Biochemist: Which surface of Aedes aegypti ferritin does this nanobody cover?

Target sequence: MRPFFFFGVIAILLIYQETTRAQISEGELTDTPFFSRDCLAALHRQIVIHFDSSILYLKFAAYFAQETIDLPGFEKFFFHAADEEREKGIQLIEYALLRNLDPMDTNNFNLNYVYEMPHGLSGENALRVAIDQQNKVTKRLSELIKVCKEGNSDFYLGNHMGGDYLYMQHVKLRELDDRLNQLRQLMSVSRFGEFLYDKDHM

Starting nanobody: QVQLQESGGGLVQAGGSLRLSCAASGNTFGIRTMGWYRQAPGKEREFVAAITTIGITKYADSVKGRFTISRDNAKNTVYLQMNSLKPEDTAVYYCASLLLGYWGQGTQVTVSS

In silico complex, binder last:
């Protein structure tokens, strides 16, 4: 099972990098159905959660960069994760602007990054929190898809963009699960497991 | 600040084709959503086409089916393939940074009947 799943994840990552225009919502916008208030609100919430996630992962990267912690593999991983979330938020802003929509409600734009760092954040705990956060992102995205498809409010956002982003969420969640399991397995056979995982596998 | 350099304009007969290019550099936020505007003599500048970083496109009704916008993100270059050109397509074509509301010096396209 693990070799089969691991092969599948690698193939998906290679396809994603090679065919970004084919997997990410490339396409010409057609003449539009009207854009409902509920769909716009869901789009705004999706933009916010991507930026919230970006900030959370930057806090993790900054923590692991400290000289007294010195886990540069986890630092690099979470810095990249933060970049990915920021990129998704910006892409949704670009979509809104191309639709002539307000990309966010600047009067009510409230980032919610209230995660209190536990004393001595471990790589294991950071991965678990990232899984929890990405599950929240996925739930929010599923709601966006549902709301924007209802009444044909925005077929492109609901079917094409939402579907592509949802697929990427499932790929990301699988990667996080695999990394958490690999870390735990190494920790079960070595008290230096987190350090070794950081150096060799992150 | 964004630097936008258009090229590929010229004189072409009606029914012909041209390909415009726009090399962009500078602020990475300003080169995300890129597009083309055009201005005919005595007329206001009008939207032609736009493309996001992930390839979502939008076209003015007057050019749909004839013009194709594309981009190469590795080269920070945006292209406008203009087919089935008409005399009313005659204009100065401007490359634009849609997020910053900035455009270049323009390139002349002249379609003779």
């Amino acid at each position: 099972m693990r070799p089969f799943f691991f092969f599948g994840v690698i193939a998906i990552l290679l396809i994603y990098q090679e065919t970004t225009r084919a997997q990410i919502s490339e396409g010409e916008l057609t003449d539009t159905p009207f854009f409902s208030r509920d769909c716009l609100a869901a789009l705004h919430r999706q933009i916010v959660i991507h930026f919230d996630s970006s900030i959370l992962y930057l806090k993790f990267a900054a923590y692991f960069a400290q000289e007294t912690i010195d886990l540069p593999g986890f630092e690099k991983f979470f810095f990249h994760a933060a970049d990915e979330e920021r990129e998704k938020g910006i892409q949704l802003i670009e979509y809104a602007l191309l639709r002539n929509l307000d990309p966010m409600d600047t009067n009510n734009f409230n980032l919610n990054y209230v995660y209190e760092m536990p004393h001595g954040l471990s790589g294991e705990n950071a991965l678990r929190v990232a899984i929890d956060q990405q599950n929240k992102v996925t739930k929010r995205l599923s709601e966006l898809i549902k709301v924007c498809k209802e009444g044909n409010s925005d077929f492109y956002l609901g079917n094409h963009m939402g579907g592509d982003y949802l697929y990427m969420q499932h790929v990301k969640l699988r990667e996080l699960d695999d990394r958490l399991n690999q870390l735990r397995q190494l920790m079960s056979v070595s008290r230096f497991g987190e350090f070794l995982y950081d150096k060799d596998h992150m | 600040q964004v630097q936008l350099q258009e090229s590929g304009g010229g004189l072409v007969q009606a029914g012909g084709s041209l390909r415009l290019s726009c090399a962009a550099s500078g602020n990475t936020f300003g080169i995300r959503t890129m597009g083309w505007y055009r201005q005919a003599p005595g007329k206001e500048r009008e939207f032609v086409a736009a493309i996001t970083t992930i390839g979502i496109t939008k076209y003015a009704d007057s050019v749909k089916g004839r013009f194709t916008i594309s981009r190469d993100n590795a080269k920070n270059t945006v292209y406008l393939q203009m087919n089935s050109l008409k005399p009313e397509d005659t204009a100065v074509y401007y490359c634009a940074s849609l997020l910053l509301g900035y455009w270049g010096q323009g390139t002349q396209v002249t379609v003779s009947s």

Structural biologist: A helix spanning target Glu87 to Leu98, the stretch from Ile24 to Asp31, and nearby Tyr156 and Met161. Numbering runs sequentially along each chain. Every structure and binding effect here is computed, not measured.

Biochemist: With that design as the reference, how does the first step, T52V in CDR2, fare?

Structural biologist: Predicted binding is greatly impaired. Binder Thr52 rests against target Glu94, and valine replaces its hydroxyl with a methyl. The variant has no reliable pose, and that lone contact doesn't explain why.

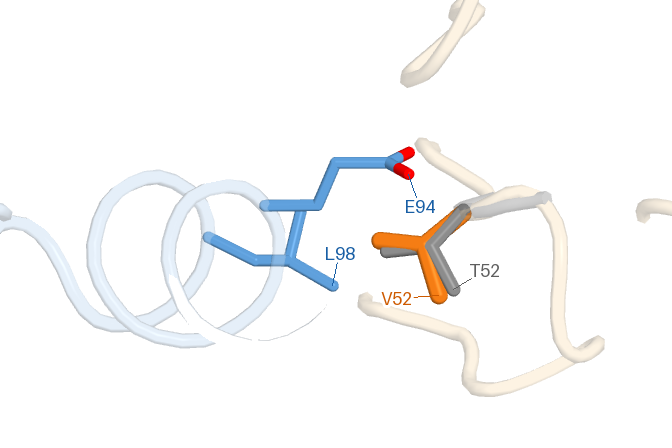
T52V overlaid on the reference pose near target Glu94 and Leu98, with the old side chain gray, the new orange and target residues blue. Each close-up shows one of several predicted models, with close polar atoms joined by dashes; the description keeps to bonds found in a majority of the models.

Biochemist: Do T33H, I54L and I56L compromise binding?

Structural biologist: Severely, by prediction, leaving the pose uncertain. In CDR1, Thr33 hydrogen-bonds to target Glu94. In CDR2, Ile54 meets target Ile24 and Gln91, while Ile56 nestles among residues including Leu29, Tyr95, Leu98, Tyr156 and Met161. A bulky ring or altered branching might fit poorly.

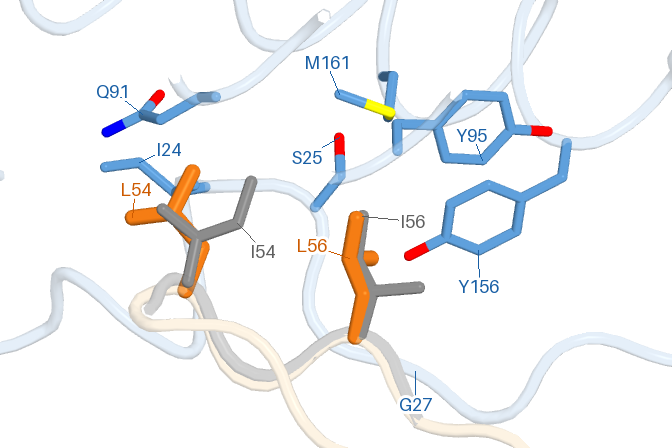
I54L and I56L overlaid near target Ile24, Gln91, Tyr95 and Tyr156.

Biochemist: Can T53S out-bind the reference?

Structural biologist: It is predicted to, and becomes the reference. Serine keeps threonine's backbone and side-chain hydrogen bonds to target Glu94. The pose shifts, and binder Thr33 loses its backbone bond to that glutamate. Shedding a methyl may ease the fit, though the contacts show no obvious gain.

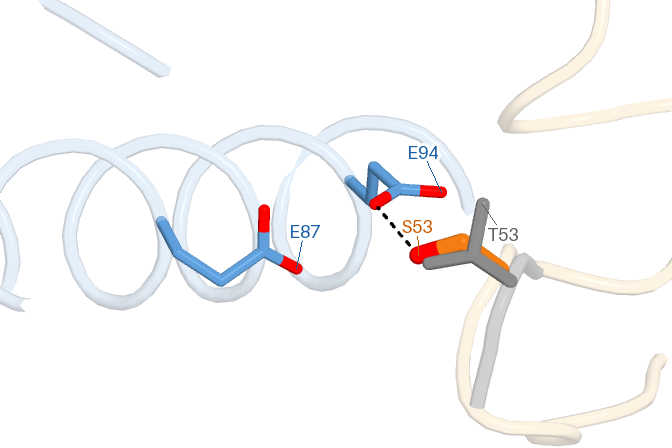
T53S with target Glu87 and Glu94, the old binder overlaid on the new pose.

Biochemist: Should M34L, T57V and L100T go into affinity maturation?

Structural biologist: Not as a set: predicted binding collapses, with no dependable pose. Binder Thr57 pairs backbones with target Leu29, which valine could also do. Binder Met34 and Leu100 have no steady contact, so the cause is unclear.

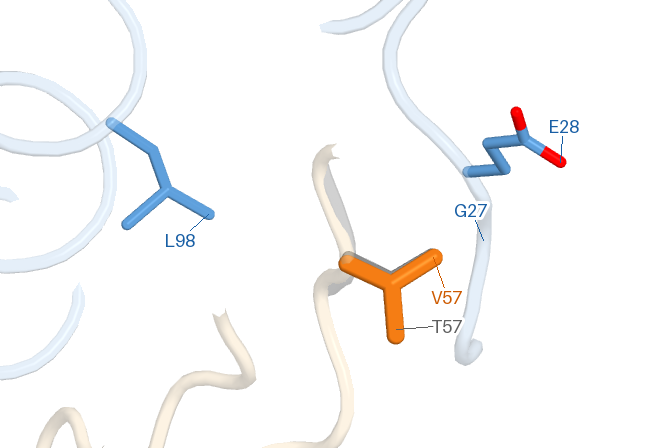
T57V overlaid near target Gly27, Glu28 and Leu98.

Biochemist: Does T28I reduce binding?

Structural biologist: Sharply, in the prediction, and no pose is trustworthy. Thr28 in CDR1 has no lasting target contact, so the interface doesn't explain the cost of making it hydrophobic.

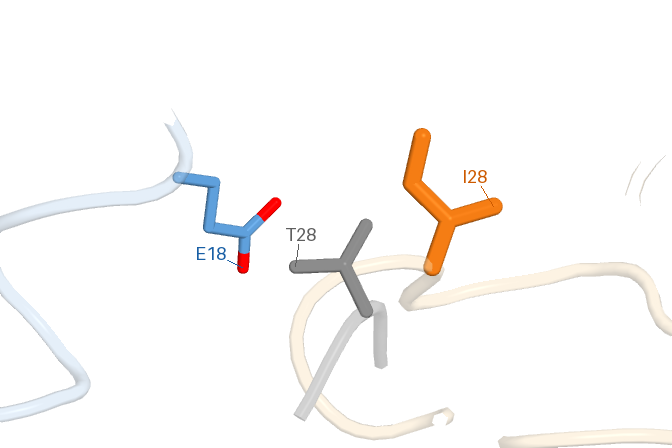
T28I overlaid near target Glu18.

Biochemist: Do T52N, G55L and L98V favour binding or disfavour it?

Structural biologist: They are expected to disfavour it strongly, and the pose is unresolved. Binder Thr52 lies against target Glu94 and Leu98, binder Gly55 has no steady contact, and CDR3's Leu98 grazes target Leu97. Replacing glycine might strain CDR2, but no mutation is isolated.

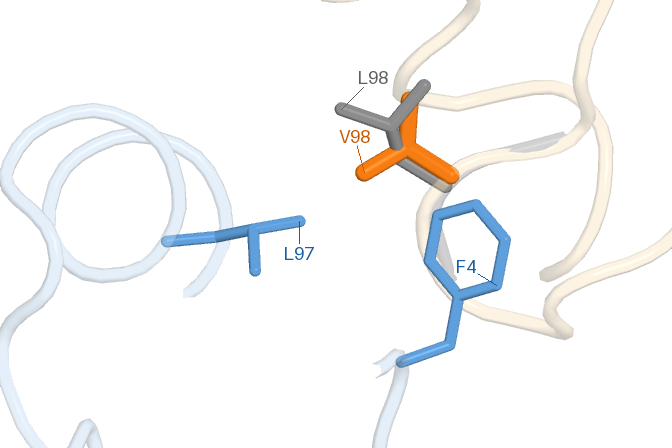
Binder L98V overlaid near target Phe4 and Leu97.

Biochemist: How would you characterise N27T, G55E and K58S?

Structural biologist: Heavily impaired predicted binding, without a credible pose. Binder Lys58 lies along target Leu98 and hydrogen-bonds to its backbone, a reach serine probably lacks. Binder Asn27 and Gly55 have no steady contacts, but could still matter for loop shape.

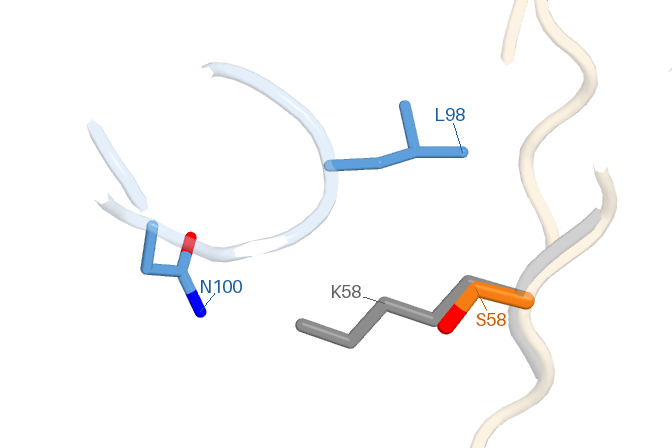
K58S overlaid near target Leu98 and Asn100.

Biochemist: Do T33I and L98P compromise binding?

Structural biologist: Badly, the predictions say, and the placement is uncertain. Binder Thr33 hydrogen-bonds to target Glu94 and touches Leu97. Isoleucine adds bulk there, while proline could distort CDR3 where it brushes target Leu97.

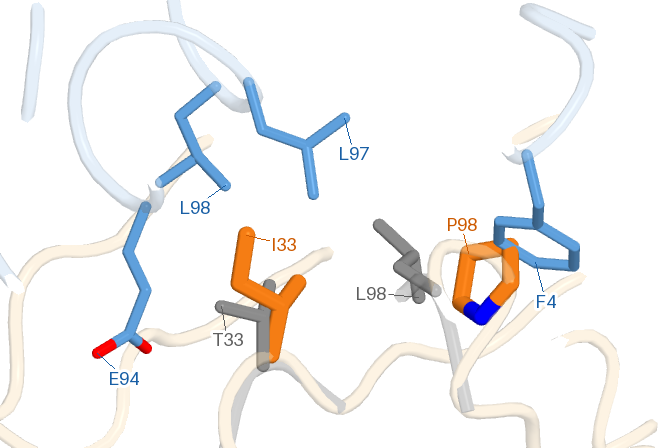
T33I and L98P overlaid near target Glu94, Leu97 and Leu98.

Biochemist: Can T28P, T33V and L98F together out-bind the reference?

Structural biologist: No, they fall far short in prediction, with no settled pose. Valine keeps binder Thr33's shape but cannot hydrogen-bond to target Glu94 through its side chain. Proline in CDR1 or an aromatic ring in CDR3 could equally be responsible.

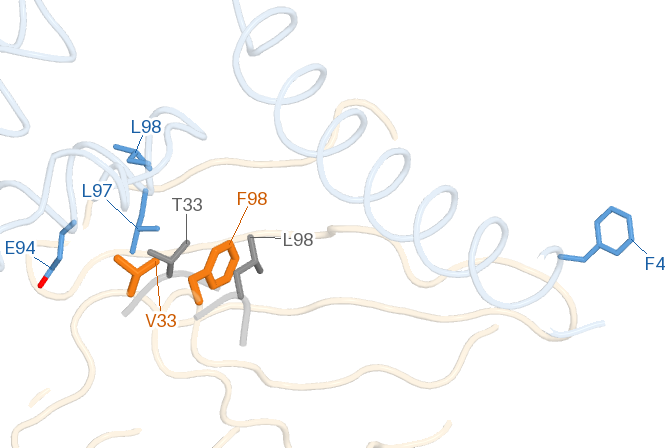
T33V and L98F with target Phe4, Glu94, Leu97 and Leu98.

Biochemist: Should T33I with I56V go into maturation?

Structural biologist: No, modelled binding drops steeply and the pose is unreliable. Besides enlarging binder residue 33, this shortens Ile56, perhaps underfilling its hydrophobic site among target Leu29, Leu98, Tyr156 and Met161.

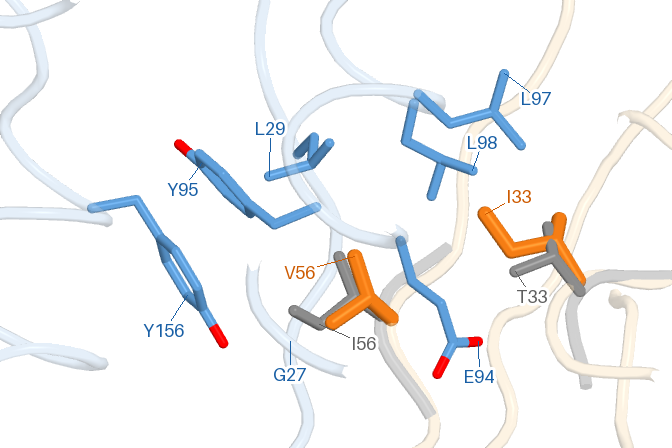
I56V and T33I overlaid near target Leu29, Glu94, Leu98 and Tyr156.

Biochemist: Does I54V reduce binding?

Structural biologist: Yes, greatly, as computed. Binder Ile54 sits against target Ile24 and Gln91. Valine is one carbon shorter and might pack less fully, but without a firm pose that remains a guess.

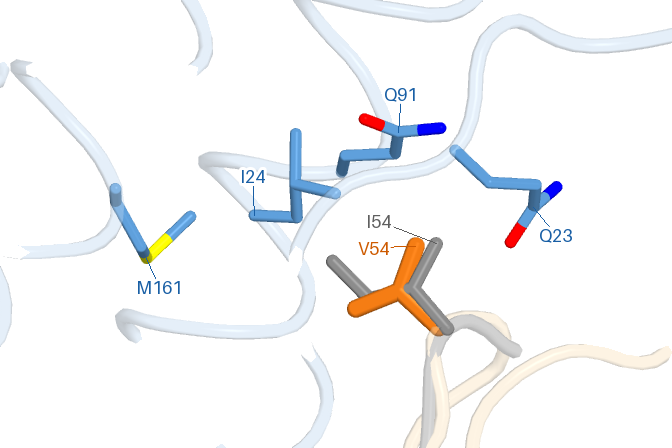
I54V overlaid near target Ile24, Gln91 and Met161.

Biochemist: Do I31S, T33A and T52I favour binding or disfavour it?

Structural biologist: They strongly favour predicted binding, giving a new reference. Ile52 keeps threonine's contacts with target Glu94 and Leu98 and adds Tyr95. Ala33 rests on target Glu94, giving up a hydrogen bond and the Leu97 contact. Residue 31 stays off the interface. As the pose shifts, binder Phe29, Lys58 and Leu99 gain packing on target Ile90, Leu29 and Glu94 respectively. A smaller residue 33 may make room for a longer 52, but the credit can't be divided.

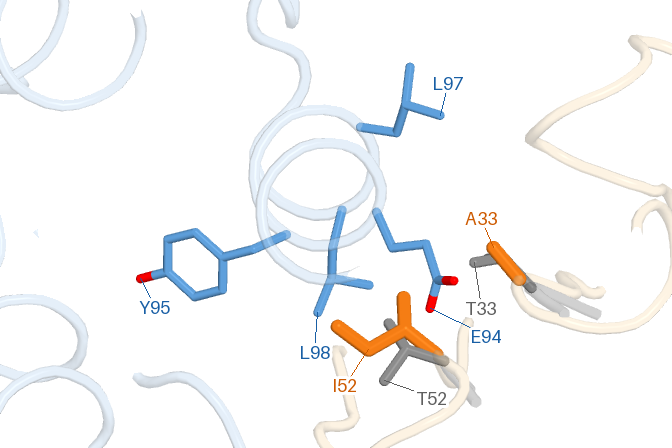
T52I and T33A with target Glu94, Tyr95, Leu97 and Leu98.

Biochemist: What is the outcome of R32N, I52K and I56M?

Structural biologist: Predicted binding is far weaker, with no convincing pose. Binder Arg32 forms salt bridges with target Glu87 and Glu94, which neutral asparagine cannot. Lysine brings charge beside target Tyr95 and Leu98, and flexible methionine may fill Ile56's site less snugly.

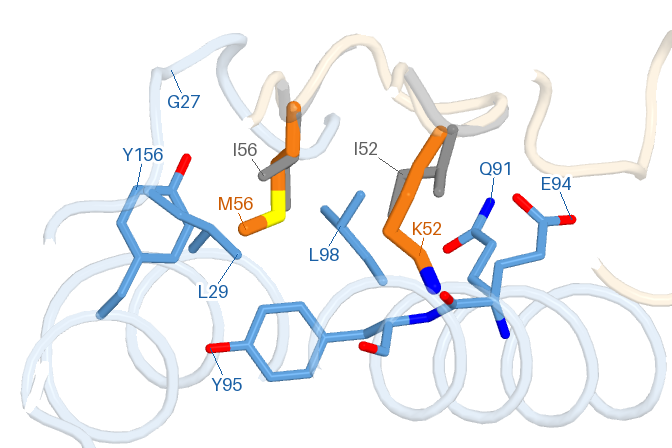
I52K and I56M overlaid near target Leu29, Glu94, Tyr95 and Leu98.

Biochemist: Do A50L and T57S compromise binding?

Structural biologist: Yes, the predicted loss is large. Binder Leu50 packs against target Leu98, which alanine only skims, but Ser57 loses threonine's hydrogen bonds to the backbone of target Gly27 and Leu29. In the shifted pose, binder Ala33 gains a backbone bond to target Glu94, while Phe29 leaves target Ile90. Binder Arg32 loses its Glu94 salt bridge and nears the like-charged target Arg86. The extra bulk may push the binder out of register.

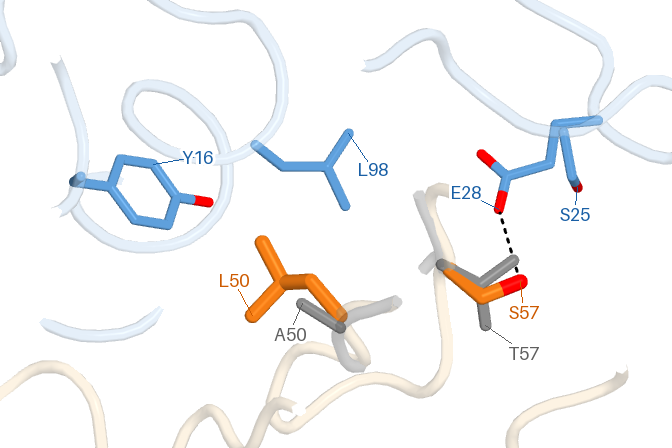
T57S and A50L with target Ser25, Glu28 and Leu98, the old binder overlaid on the new pose.

Biochemist: Can G55K with T57N out-bind the reference?

Structural biologist: No, it is predicted to trail far behind, its pose undetermined. Binder Gly55 skims target Glu26 and Gly27, where lysine might crowd, and asparagine may suit residue 57's backbone pairing less than a beta-branched residue does.

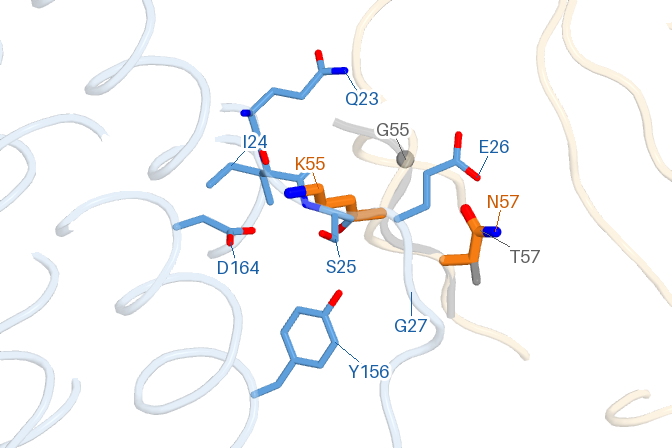
T57N and G55K overlaid near target Ser25, Glu26 and Gly27.

Biochemist: Should T57V and G101D go into maturation?

Structural biologist: Yes, they boost predicted binding, and the reference takes both. Val57 loses the hydroxyl's bond to target Gly27, keeps backbone pairing with Gly27 and Leu29, and adds packing on Glu28. Residue 101 in CDR3 makes no steady contact either way. Binder Asp61 also stops sitting close to target Asp31, possibly easing repulsion. T57V appeared in an earlier losing set, so context evidently matters.

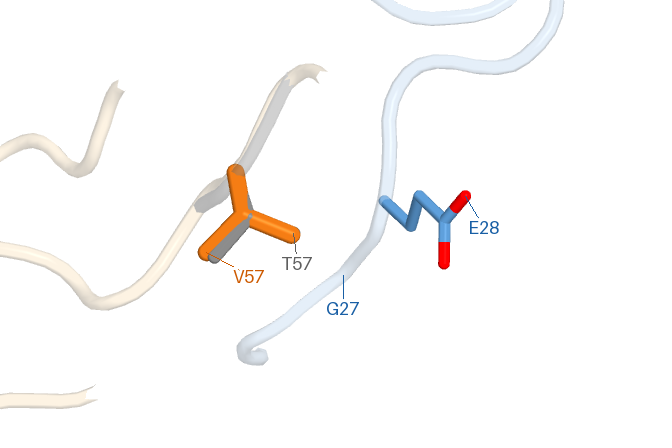
T57V with target Gly27 and Glu28, the old binder overlaid on the new pose.

Biochemist: Do F29P and I54V reduce binding?

Structural biologist: Yes, predicted binding falls. Proline loses binder Phe29's contact with target Ile90, while Val54 still touches target Ile24 and Gln91. Binder Ile56 loses target Leu29, though Ala33 gains a backbone bond to target Glu94. Lost packing may be the cost, and either mutation could contribute.

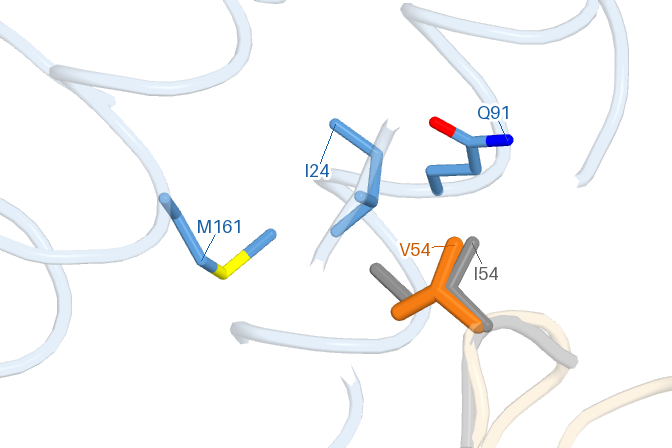
I54V with target Ile24, Gln91 and Met161.

Biochemist: Which design is best overall?

Structural biologist: The one carrying I31S, T33A, T52I, T53S, T57V and G101D. Its interface is confidently modelled, and its predicted binding far exceeds the starting design's.

Final nanobody: QVQLQESGGGLVQAGGSLRLSCAASGNTFGSRAMGWYRQAPGKEREFVAAIISIGIVKYADSVKGRFTISRDNAKNTVYLQMNSLKPEDTAVYYCASLLLDYWGQGTQVTVSS

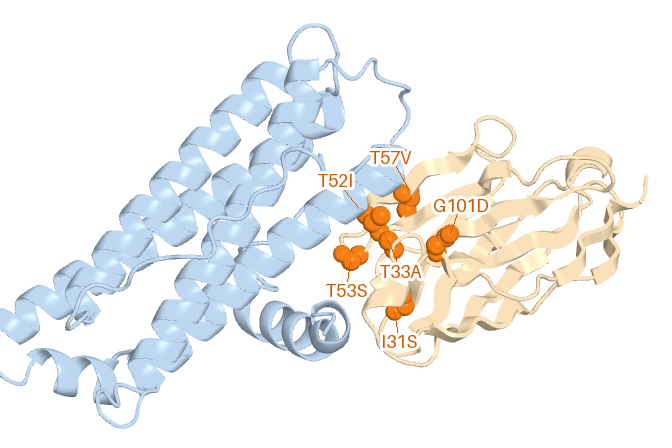
The final complex, with the target pale blue, the binder pale orange and side chains differing from the start as orange spheres.

Biochemist: So what does this target want from a binder?

Structural biologist: The predictions favour surrounding target Glu94 with a positive Arg32 that also reaches Glu87, a small hydroxyl at 53, and packing from Ala33 and Leu99. They favour isoleucines at binder 54 and 56, and at 52 alongside Ala33, covering target Ile24, Leu29, Tyr95, Leu98, Tyr156 and Met161, with binder Phe29 on target Ile90. Binder Gly55 and a beta-branched residue 57 pair with the target backbone at Gly27 and Leu29, while the long Lys58 reaches target Leu98's backbone.

They argue against shortening Ile54 and, on evidence from combined mutations only, against losing Arg32's charge, enlarging residues 33 or 50, or replacing Gly55 or Ile56.